Q: The target is a FeoA family protein from Nostocales: MFTPFSFTGCSLELLKPGEKGIIISCKTQDESIRKKLISMGITTGNSIILEQQFPSLIVKFNNISMTIDRQTARAIYVRVVDG

The starting antibody Fv, with each chain numbered sequentially: VH: QVQLQQSGADLVRPGASVKLSCTASGFTVTSSYIHWVKQRPEQGLEWIGRIRLRNGDTKYAPKFQDKATLTADTSSNTAYLQLSSLTSEDTAVYYCGRFFTDGSWGQGTTLTVSS VL: DIVMTQSQKLMSTSVGDRVSITCKASQIIIFFVAWYQQKPGQSPKPLIYLASRRHTGVPDRFTGSGSGTDFTLTINNVQSDDLADYFCLQEFESPRTFGAGTKLELK

Modelled complex:
């Protein structure tokens, strides 16, 4: 993923409540985060919705709402879709 | 299922303004974006802009920024496209659509601008 | 603005054939391409989103492929009902831009 003038996406952590993103990549060197991403079934092309920013991040993925820690959310890159 | 119902055909004179409507019905309508597209036979499809029904947030193609105004009425789930200072170049079929959400399009509104 | 080029304006085919319609983006758009079908006097109907995913109700004979800049809509076992205009749409950035379309007709 290249980023110098990239408008390709942003981290899942930065979405506003109600925004839907399409997962375009995952970036992490942390083995525990990588295992968590695998266990969640995070794959490119799938959608994810940020439901709540505060007090904790809640996302909807595969039609299931779940709390996600901020370090894990930082590893997921999405492109926000208009609609 | 979501349906997009557009206002009927309109015949207007140059210099006038017109307001076209697109009413959305269905379970998830208020959370969606409504996009507007102009279609002319020889110029193809042109994206005008889009509006988020819940909060009226808009984005326009640069070529339509001084021509088009998008508004919404959330109580009736209706998006509006207002076209100003009409000329013969505005004669077209205008579509609303949900694109990313489910790919649905309204039935289109034919606008004819004629002296 | 991203230019979406459909180099084939018109394609002649026969029922039962396999047809491939191409669309090229002027920059990398990952997989943010949709394909639509339009018949005369009708509004466009969705076929494919995210380059390769079929919309609900679209027959399996319609497949999309590609990523980056080069995208293809393939129609297997063409039916007479498939005679229409087909166009791509990039959904990578605003302004959204369309290909000029490819008309599919019978020989």
């Amino acid at each position: 993923m290249f980023t110098p003038f990239s408008f390709t996406g942003c981290s899942l952590e930065l979405l506003k409540p109600g925004e839907k993103g399409i997962i375009i990549s995952c970036k992490t060197q942390d083995e525990s985060i990588r295992k968590k991403l695998i266990s969640m079934g995070i794959t490119t092309g799938n959608s994810i919705i940020l439901e709540q920013q505060f007090p904790s991040l809640i996302v909807k993925f595969n039609n299931i709402s779940m709390t996600i820690d901020r370090q894990t959310a930082r590893a997921i890159y999405v492109r926000v879709v208009d609609g | 299922q979501v349906q997009l119902q557009q206002s009927g055909a309109d015949l207007v004179r140059p210099g006038a303004s017109v307001k076209l409507s697109c009413t959305a019905s269905g379970f998830t309508v208020t959370s969606s974006y409504i996009h507007w597209v102009k279609q002319r036979p020889e110029q193809g499809l042109e994206w005008i802009g889009r509006i988020r029904l819940r909060n009226g947030d808009t984005k326009y193609a640069p070529k339509f920024q001084d021509k088009a105004t998008l508004t919404a009425d959330t109580s009736s789930n209706t998006a509006y496209l207002q076209l100003s200072s009409l000329t013969s170049e505005d004669t077209a079929v205008y579509y609303c659509g949900r694109f990313f959400t489910d790919g649905s399009w309204g039935q289109g509104t034919t606008l004819t601008v004629s002296s | 603005d991203i230019v979406m080029t459909q180099s084939q304006k018109l394609m002649s085919t026969s029922v039962g054939d396999r047809v491939s319609i191409t669309c090229k983006a002027s920059q990398i758009i990952i997989f943010f391409v949709a394909w639509y079908q339009q018949k005369p006097g009708q509004s466009p109907k969705p076929l494919i989103y995210l380059a390769s995913r079929r919309h609900t109700g679209v027959p399996d004979r319609f497949t999309g492929s590609g990523s980056g800049t080069d995208f293809t809509l393939t129609i297997n076992n063409v039916q007479s009902d498939d005679l229409a205009d087909y166009f791509c749409l990039q959904e990578f950035e605003s302004p959204r831009t369309f290909g000029a379309g490819t008309k599919l007709e019978l020989k």

A: All structures are computed, and every verdict on binding comes from a prediction about the interface, not a measurement.

Q: What do heavy R50G and light L50F do?

A: Computed binding goes down. Heavy R50 in CDR-H2 forms a salt bridge with target D82, which glycine cannot, while light L50 in CDR-L2 rests on target I22, where a ring may fit poorly. The new pose is too uncertain to check either idea, and the starting design remains the baseline.

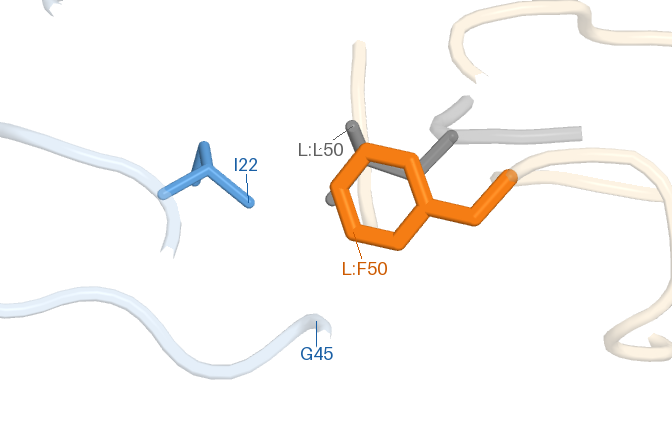
Light L50F near target I22 and G45, with the old side chain gray, the new one orange and target residues blue. Throughout, dashed lines are the polar contacts of just the one model drawn; the text counts only contacts that most of the models share.

Q: What about light I30K and light R96K?

A: They are predicted to be strongly deleterious. Light I30 in CDR-L1 grazes target T8 and I24, and light R96 in CDR-L3 pairs with target D82. No reliable pose emerges, but lysine preserves the charge at light 96, so the new charge beside nonpolar I24 is the likelier problem.

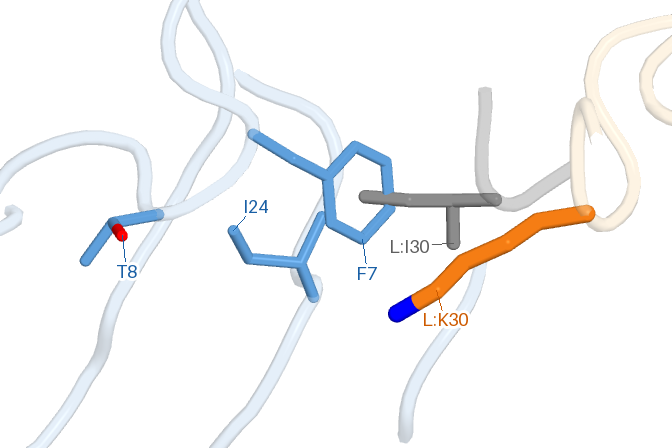
Light I30K near target F7, T8 and I24.

Q: And heavy S31N with heavy T101E?

A: This design outperforms the baseline in silico and replaces it. Neither original residue holds a steady contact, nor does heavy N31, but heavy E101 in CDR-H3 makes a salt bridge with target K20, a plausible source of the gain. Heavy H35 also gains a hydrogen bond to the target G83 backbone, while heavy F100 leaves target I22.

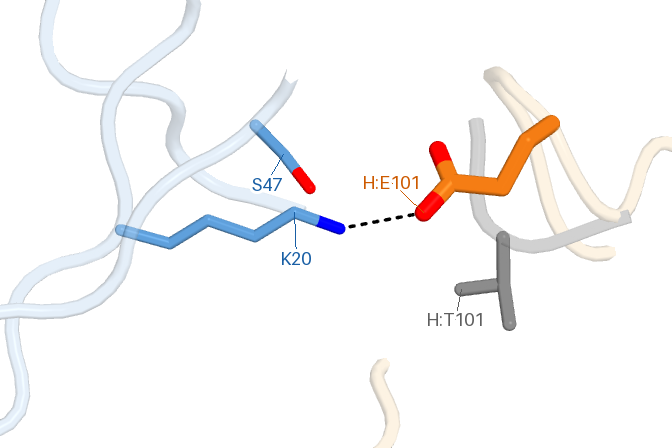
Heavy T101E near target K20 and S47, with the old binder laid onto the new pose.

Q: How do heavy Y33H and light I30Y fare?

A: Computed binding falls sharply. In the baseline, heavy Y33 in CDR-H1 lies against the target's last residues, D82 and G83, and light I30 against target I24. A smaller ring and a bulkier side chain could each upset that fit, but there is no trustworthy pose to inspect.

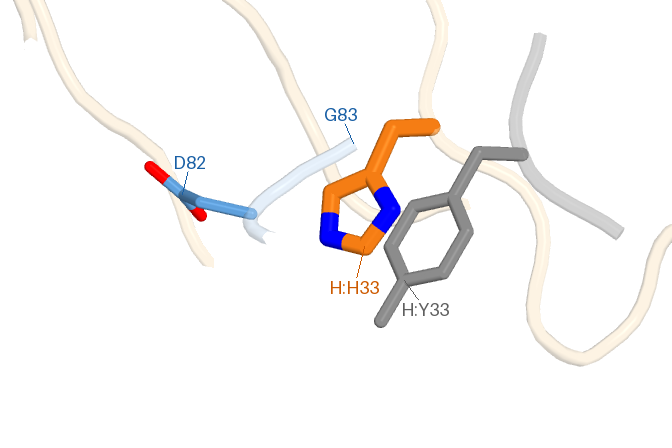
Heavy Y33H near target D82 and G83.

Q: What happens with light F32V and light R53T?

A: The design is expected to be a much weaker binder, with no dependable pose. Light F32 in CDR-L1 covers target I22, I24 and R79. Light R53 in CDR-L2 sits against target G45 and hydrogen-bonds to target N46 and the T44 backbone. Both replacements probably lack the reach.

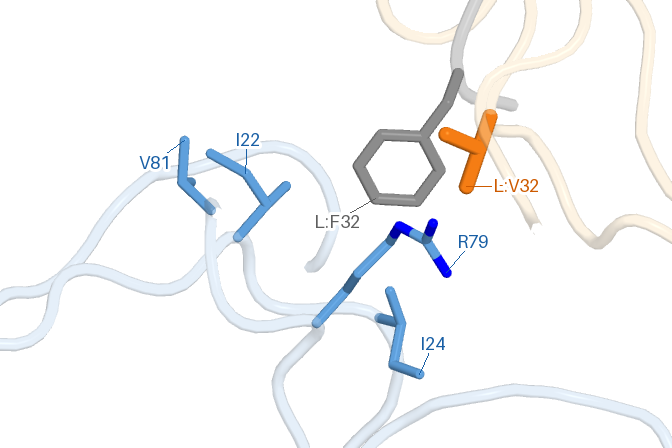
Light F32V near target I22, I24, R79 and V81.

Q: And light E93W with light R96H?

A: The pair is predicted to diminish binding. Light E93 in CDR-L3 only brushes target R79, and tryptophan adds just glancing contact with target F5 and S6. Histidine keeps light R96's hydrogen bond to the target G83 backbone and nestles against that residue, but is mostly uncharged. Heavy H35 loses G83 and light I30 loses target I24, which may also count.

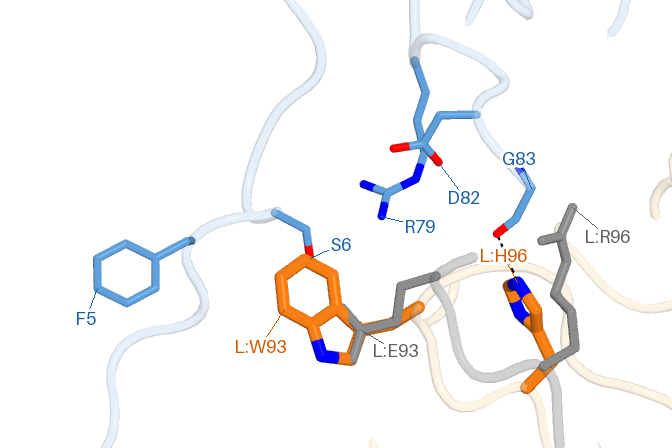
Light R96H and E93W near target F5, S6, R79, D82 and G83.

Q: What comes of light R53E and light F92Y?

A: The design underperforms in silico. Glutamate gives up light R53's hold on target T44, G45 and N46, and cannot donate hydrogen bonds as arginine does. In CDR-L3, light Y92 retains phenylalanine's packing and backbone hydrogen bond with target R79, adding bonds to R79 and the target F7 backbone. These apparently cannot offset the losses, which include heavy E101's salt bridge.

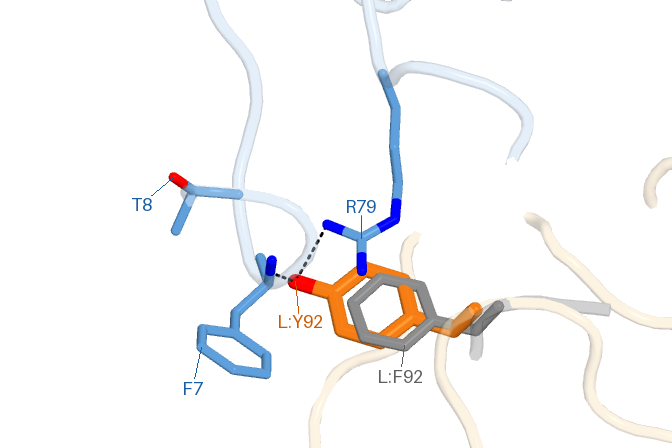
Light F92Y near target F7, T8 and R79.

Q: How about heavy Y33R and light R96T?

A: They are predicted to be deleterious. Heavy R33 touches target D82 without forming a salt bridge and loses tyrosine's contact with target G83. Light T96, probably too short, also lets go of G83. Heavy H35 and R50 lose hydrogen bonds to this tail, and heavy E101 parts from target K20.

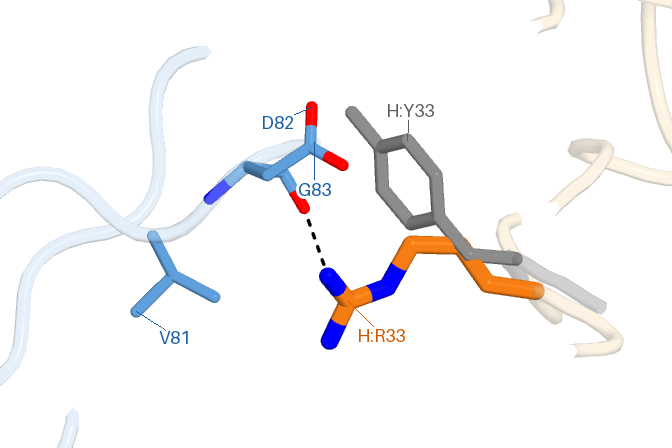
Heavy Y33R near target V81, D82 and G83.

Q: Next, heavy F100H and light I30F?

A: Computed binding drops steeply. Heavy F100 in CDR-H3 lies against target V81 and G83, whereas the more polar histidine keeps only V81. Light F30 loses isoleucine's contact with target I24. Poorer nonpolar packing at either site could be responsible.

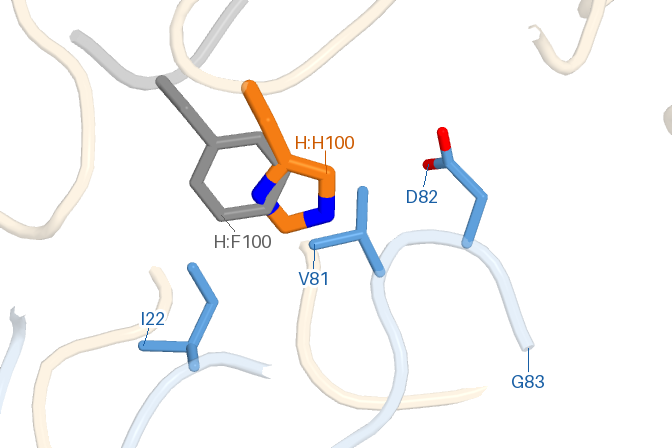
Heavy F100H near target I22, V81, D82 and G83.

Q: What do light F32Y and light R96S do?

A: This design underperforms badly in silico, and its pose is unresolved. Tyrosine brings a hydroxyl to light F32's largely nonpolar site on target I22, I24 and R79. Serine likely cannot reach the target G83 backbone as light R96 does.

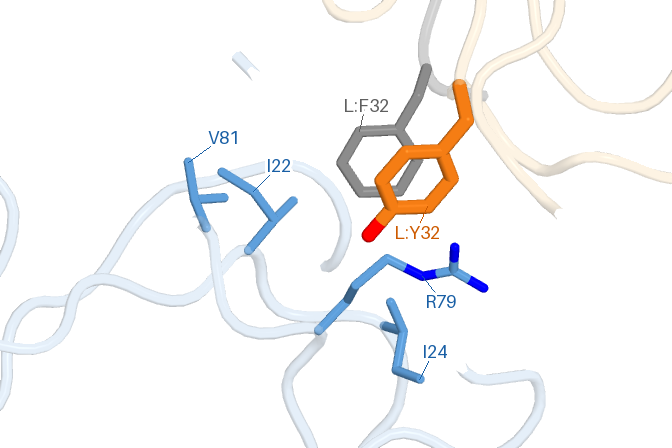
Light F32Y near target I22, I24, R79 and V81.

Q: And heavy S32L with light E93D?

A: These are predicted to boost binding, and both enter the baseline. Heavy 32 in CDR-H1 has no steady contact before or after. Light D93 turns glutamate's faint touch on target R79 into a salt bridge, suggesting the shorter acid is better placed. Around the target's tail, heavy H35 shifts its hydrogen bond from G83 to the D82 backbone, while heavy R50 and K59 lose bonds to D82.

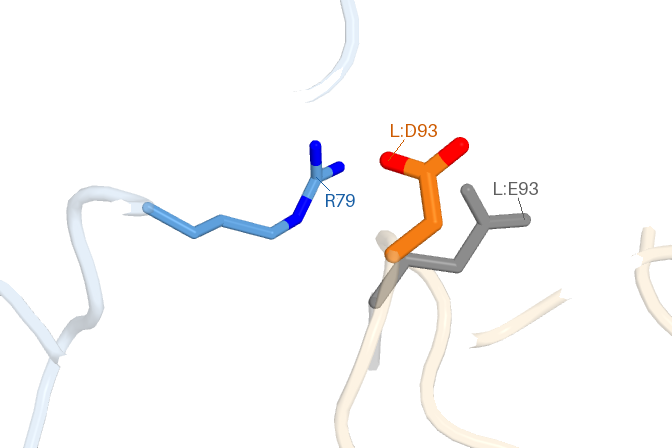
Light E93D near target R79.

Q: What about heavy R52K and light F32L?

A: Computed binding goes far down. Heavy R52 in CDR-H2 skims target G18, and lysine makes no lasting contact. Light L32 loses target I22 and I24 and hardly reaches R79. The pose shifts, pulling light F31 off I22 and bringing light R96 near the like-charged R79. The missing ring seems the likelier cause.

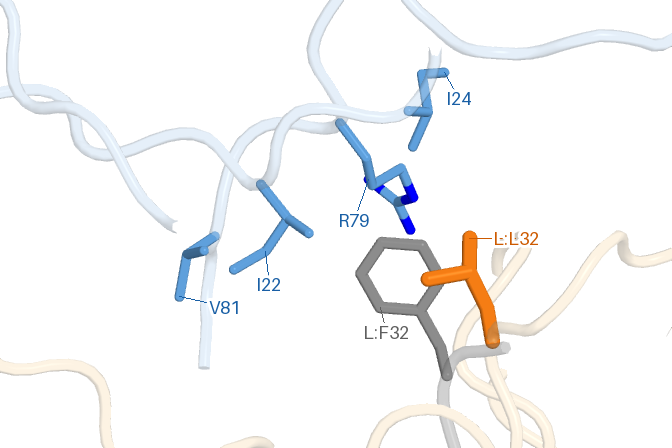
Light F32L near target I22, I24, R79 and V81.

Q: How do light I30Y and light R53T fare together?

A: They are predicted to be highly deleterious, and no credible pose results. Light I30's fit against target I24 is at stake, as are light R53's hydrogen bonds to target N46 and the T44 and G45 backbone. Both mutations have appeared in designs with steep drops, but never alone.

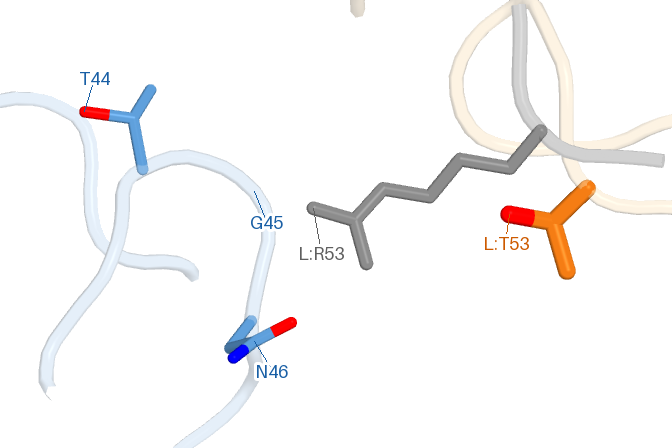
Light R53T near target T44, G45 and N46.

Q: And heavy F100W with light F92Y?

A: A far weaker binder is expected. Heavy W100 keeps target V81 but trades G83 for I22, while light Y92 merely reproduces phenylalanine's contacts with target R79. Heavy H35 and R50 lose contacts with target D82, although heavy K59 regains its salt bridge there. The larger ring may unsettle the tail, but the contacts hardly explain so large a drop.

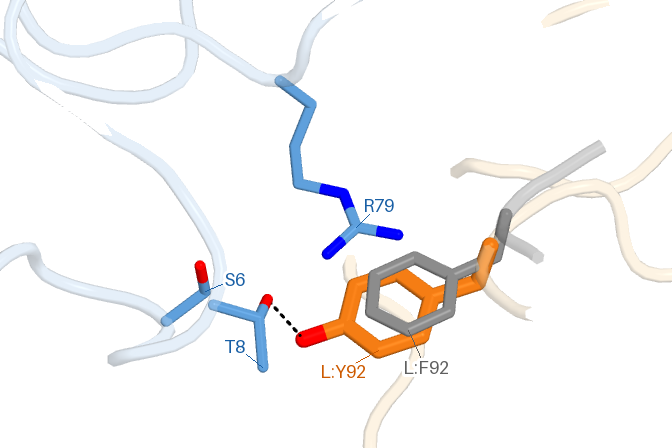
Light F92Y near target S6, T8 and R79.

Q: What do heavy G103A and light R96K do?

A: Computed binding goes up, and this becomes the baseline. Heavy 103 in CDR-H3 stays clear of the target, though alanine may stiffen the loop. Light K96 keeps the salt bridge that arginine makes to target D82 in the preceding baseline. Heavy H35 and F100 now press against D82, perhaps outweighing the loss of heavy E101's bridge to target K20. Lysine's tolerability here points again to light I30K in the earlier drop, though the background differs.

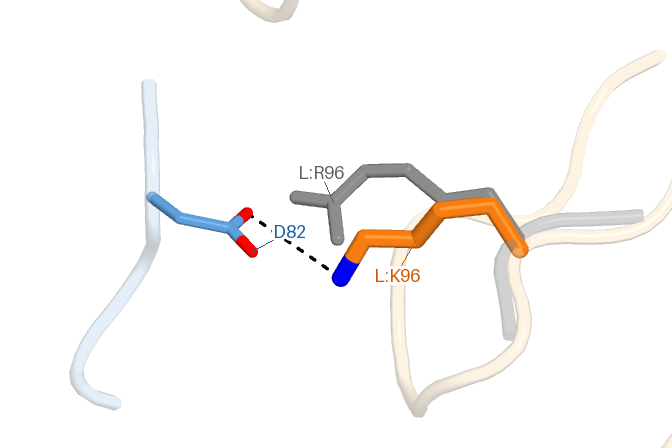
Light R96K near target D82.

Q: And light I30N with light F32Y?

A: They are predicted to diminish binding greatly. Light N30 loses target I24, and light Y32 keeps target I22 and R79 but also loses I24, as does neighbouring light F31. Added polarity seems to disfavor this hydrophobic patch. Heavy Y33 also slips off target G83, and heavy R52 loses its hydrogen bond to the target G18 backbone.

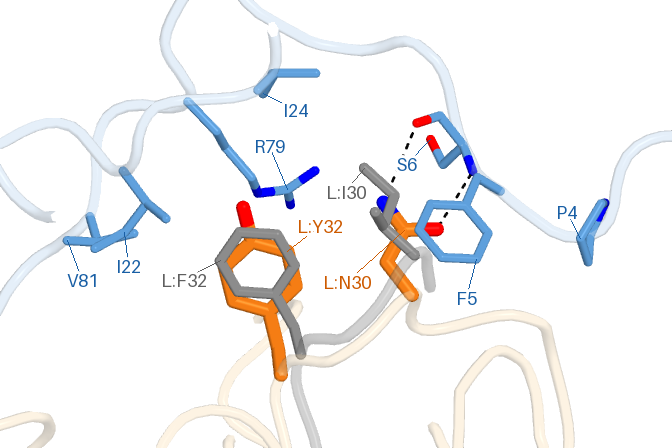
Light F32Y and I30N near target P4, F5, S6, I22, I24, R79 and V81.

Q: Which design is best overall?

A: The one carrying heavy S31N, S32L, T101E and G103A with light E93D and R96K. It has a confidently modelled interface and far outperforms the start in silico: VH: QVQLQQSGADLVRPGASVKLSCTASGFTVTNLYIHWVKQRPEQGLEWIGRIRLRNGDTKYAPKFQDKATLTADTSSNTAYLQLSSLTSEDTAVYYCGRFFEDASWGQGTTLTVSS VL: DIVMTQSQKLMSTSVGDRVSITCKASQIIIFFVAWYQQKPGQSPKPLIYLASRRHTGVPDRFTGSGSGTDFTLTINNVQSDDLADYFCLQEFDSPKTFGAGTKLELK

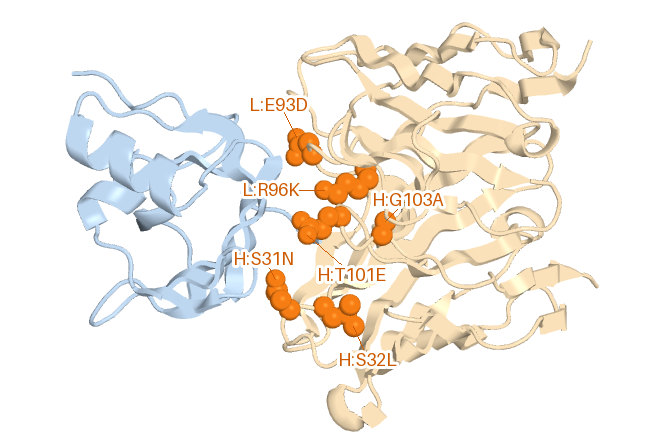
The final complex, with the target pale blue, the binder pale orange and side chains that differ from the start as orange spheres.

Q: What does this target want from a binder?

A: The predictions favor nonpolar cover for target I22 and I24, from light I30, F31, F32 and L50. They favor a long hydrogen-bond donor, light R53, at target T44 to N46, and light F92 against target R79, perhaps helped by a short acid at light 93. The target's V81 to G83 tail suits rings at heavy Y33, H35 and F100, with positive charges at heavy 50 and light 96 for D82. Heavy R52 reaches the target G18 backbone, while a bridge to target K20 appears dispensable.

They disfavor polar or aromatic replacements at light 30, changing the phenylalanine at light 32 or heavy 100, shortening light 53, and removing the charges around target D82. Since mutations come in pairs, these individual preferences remain inferences.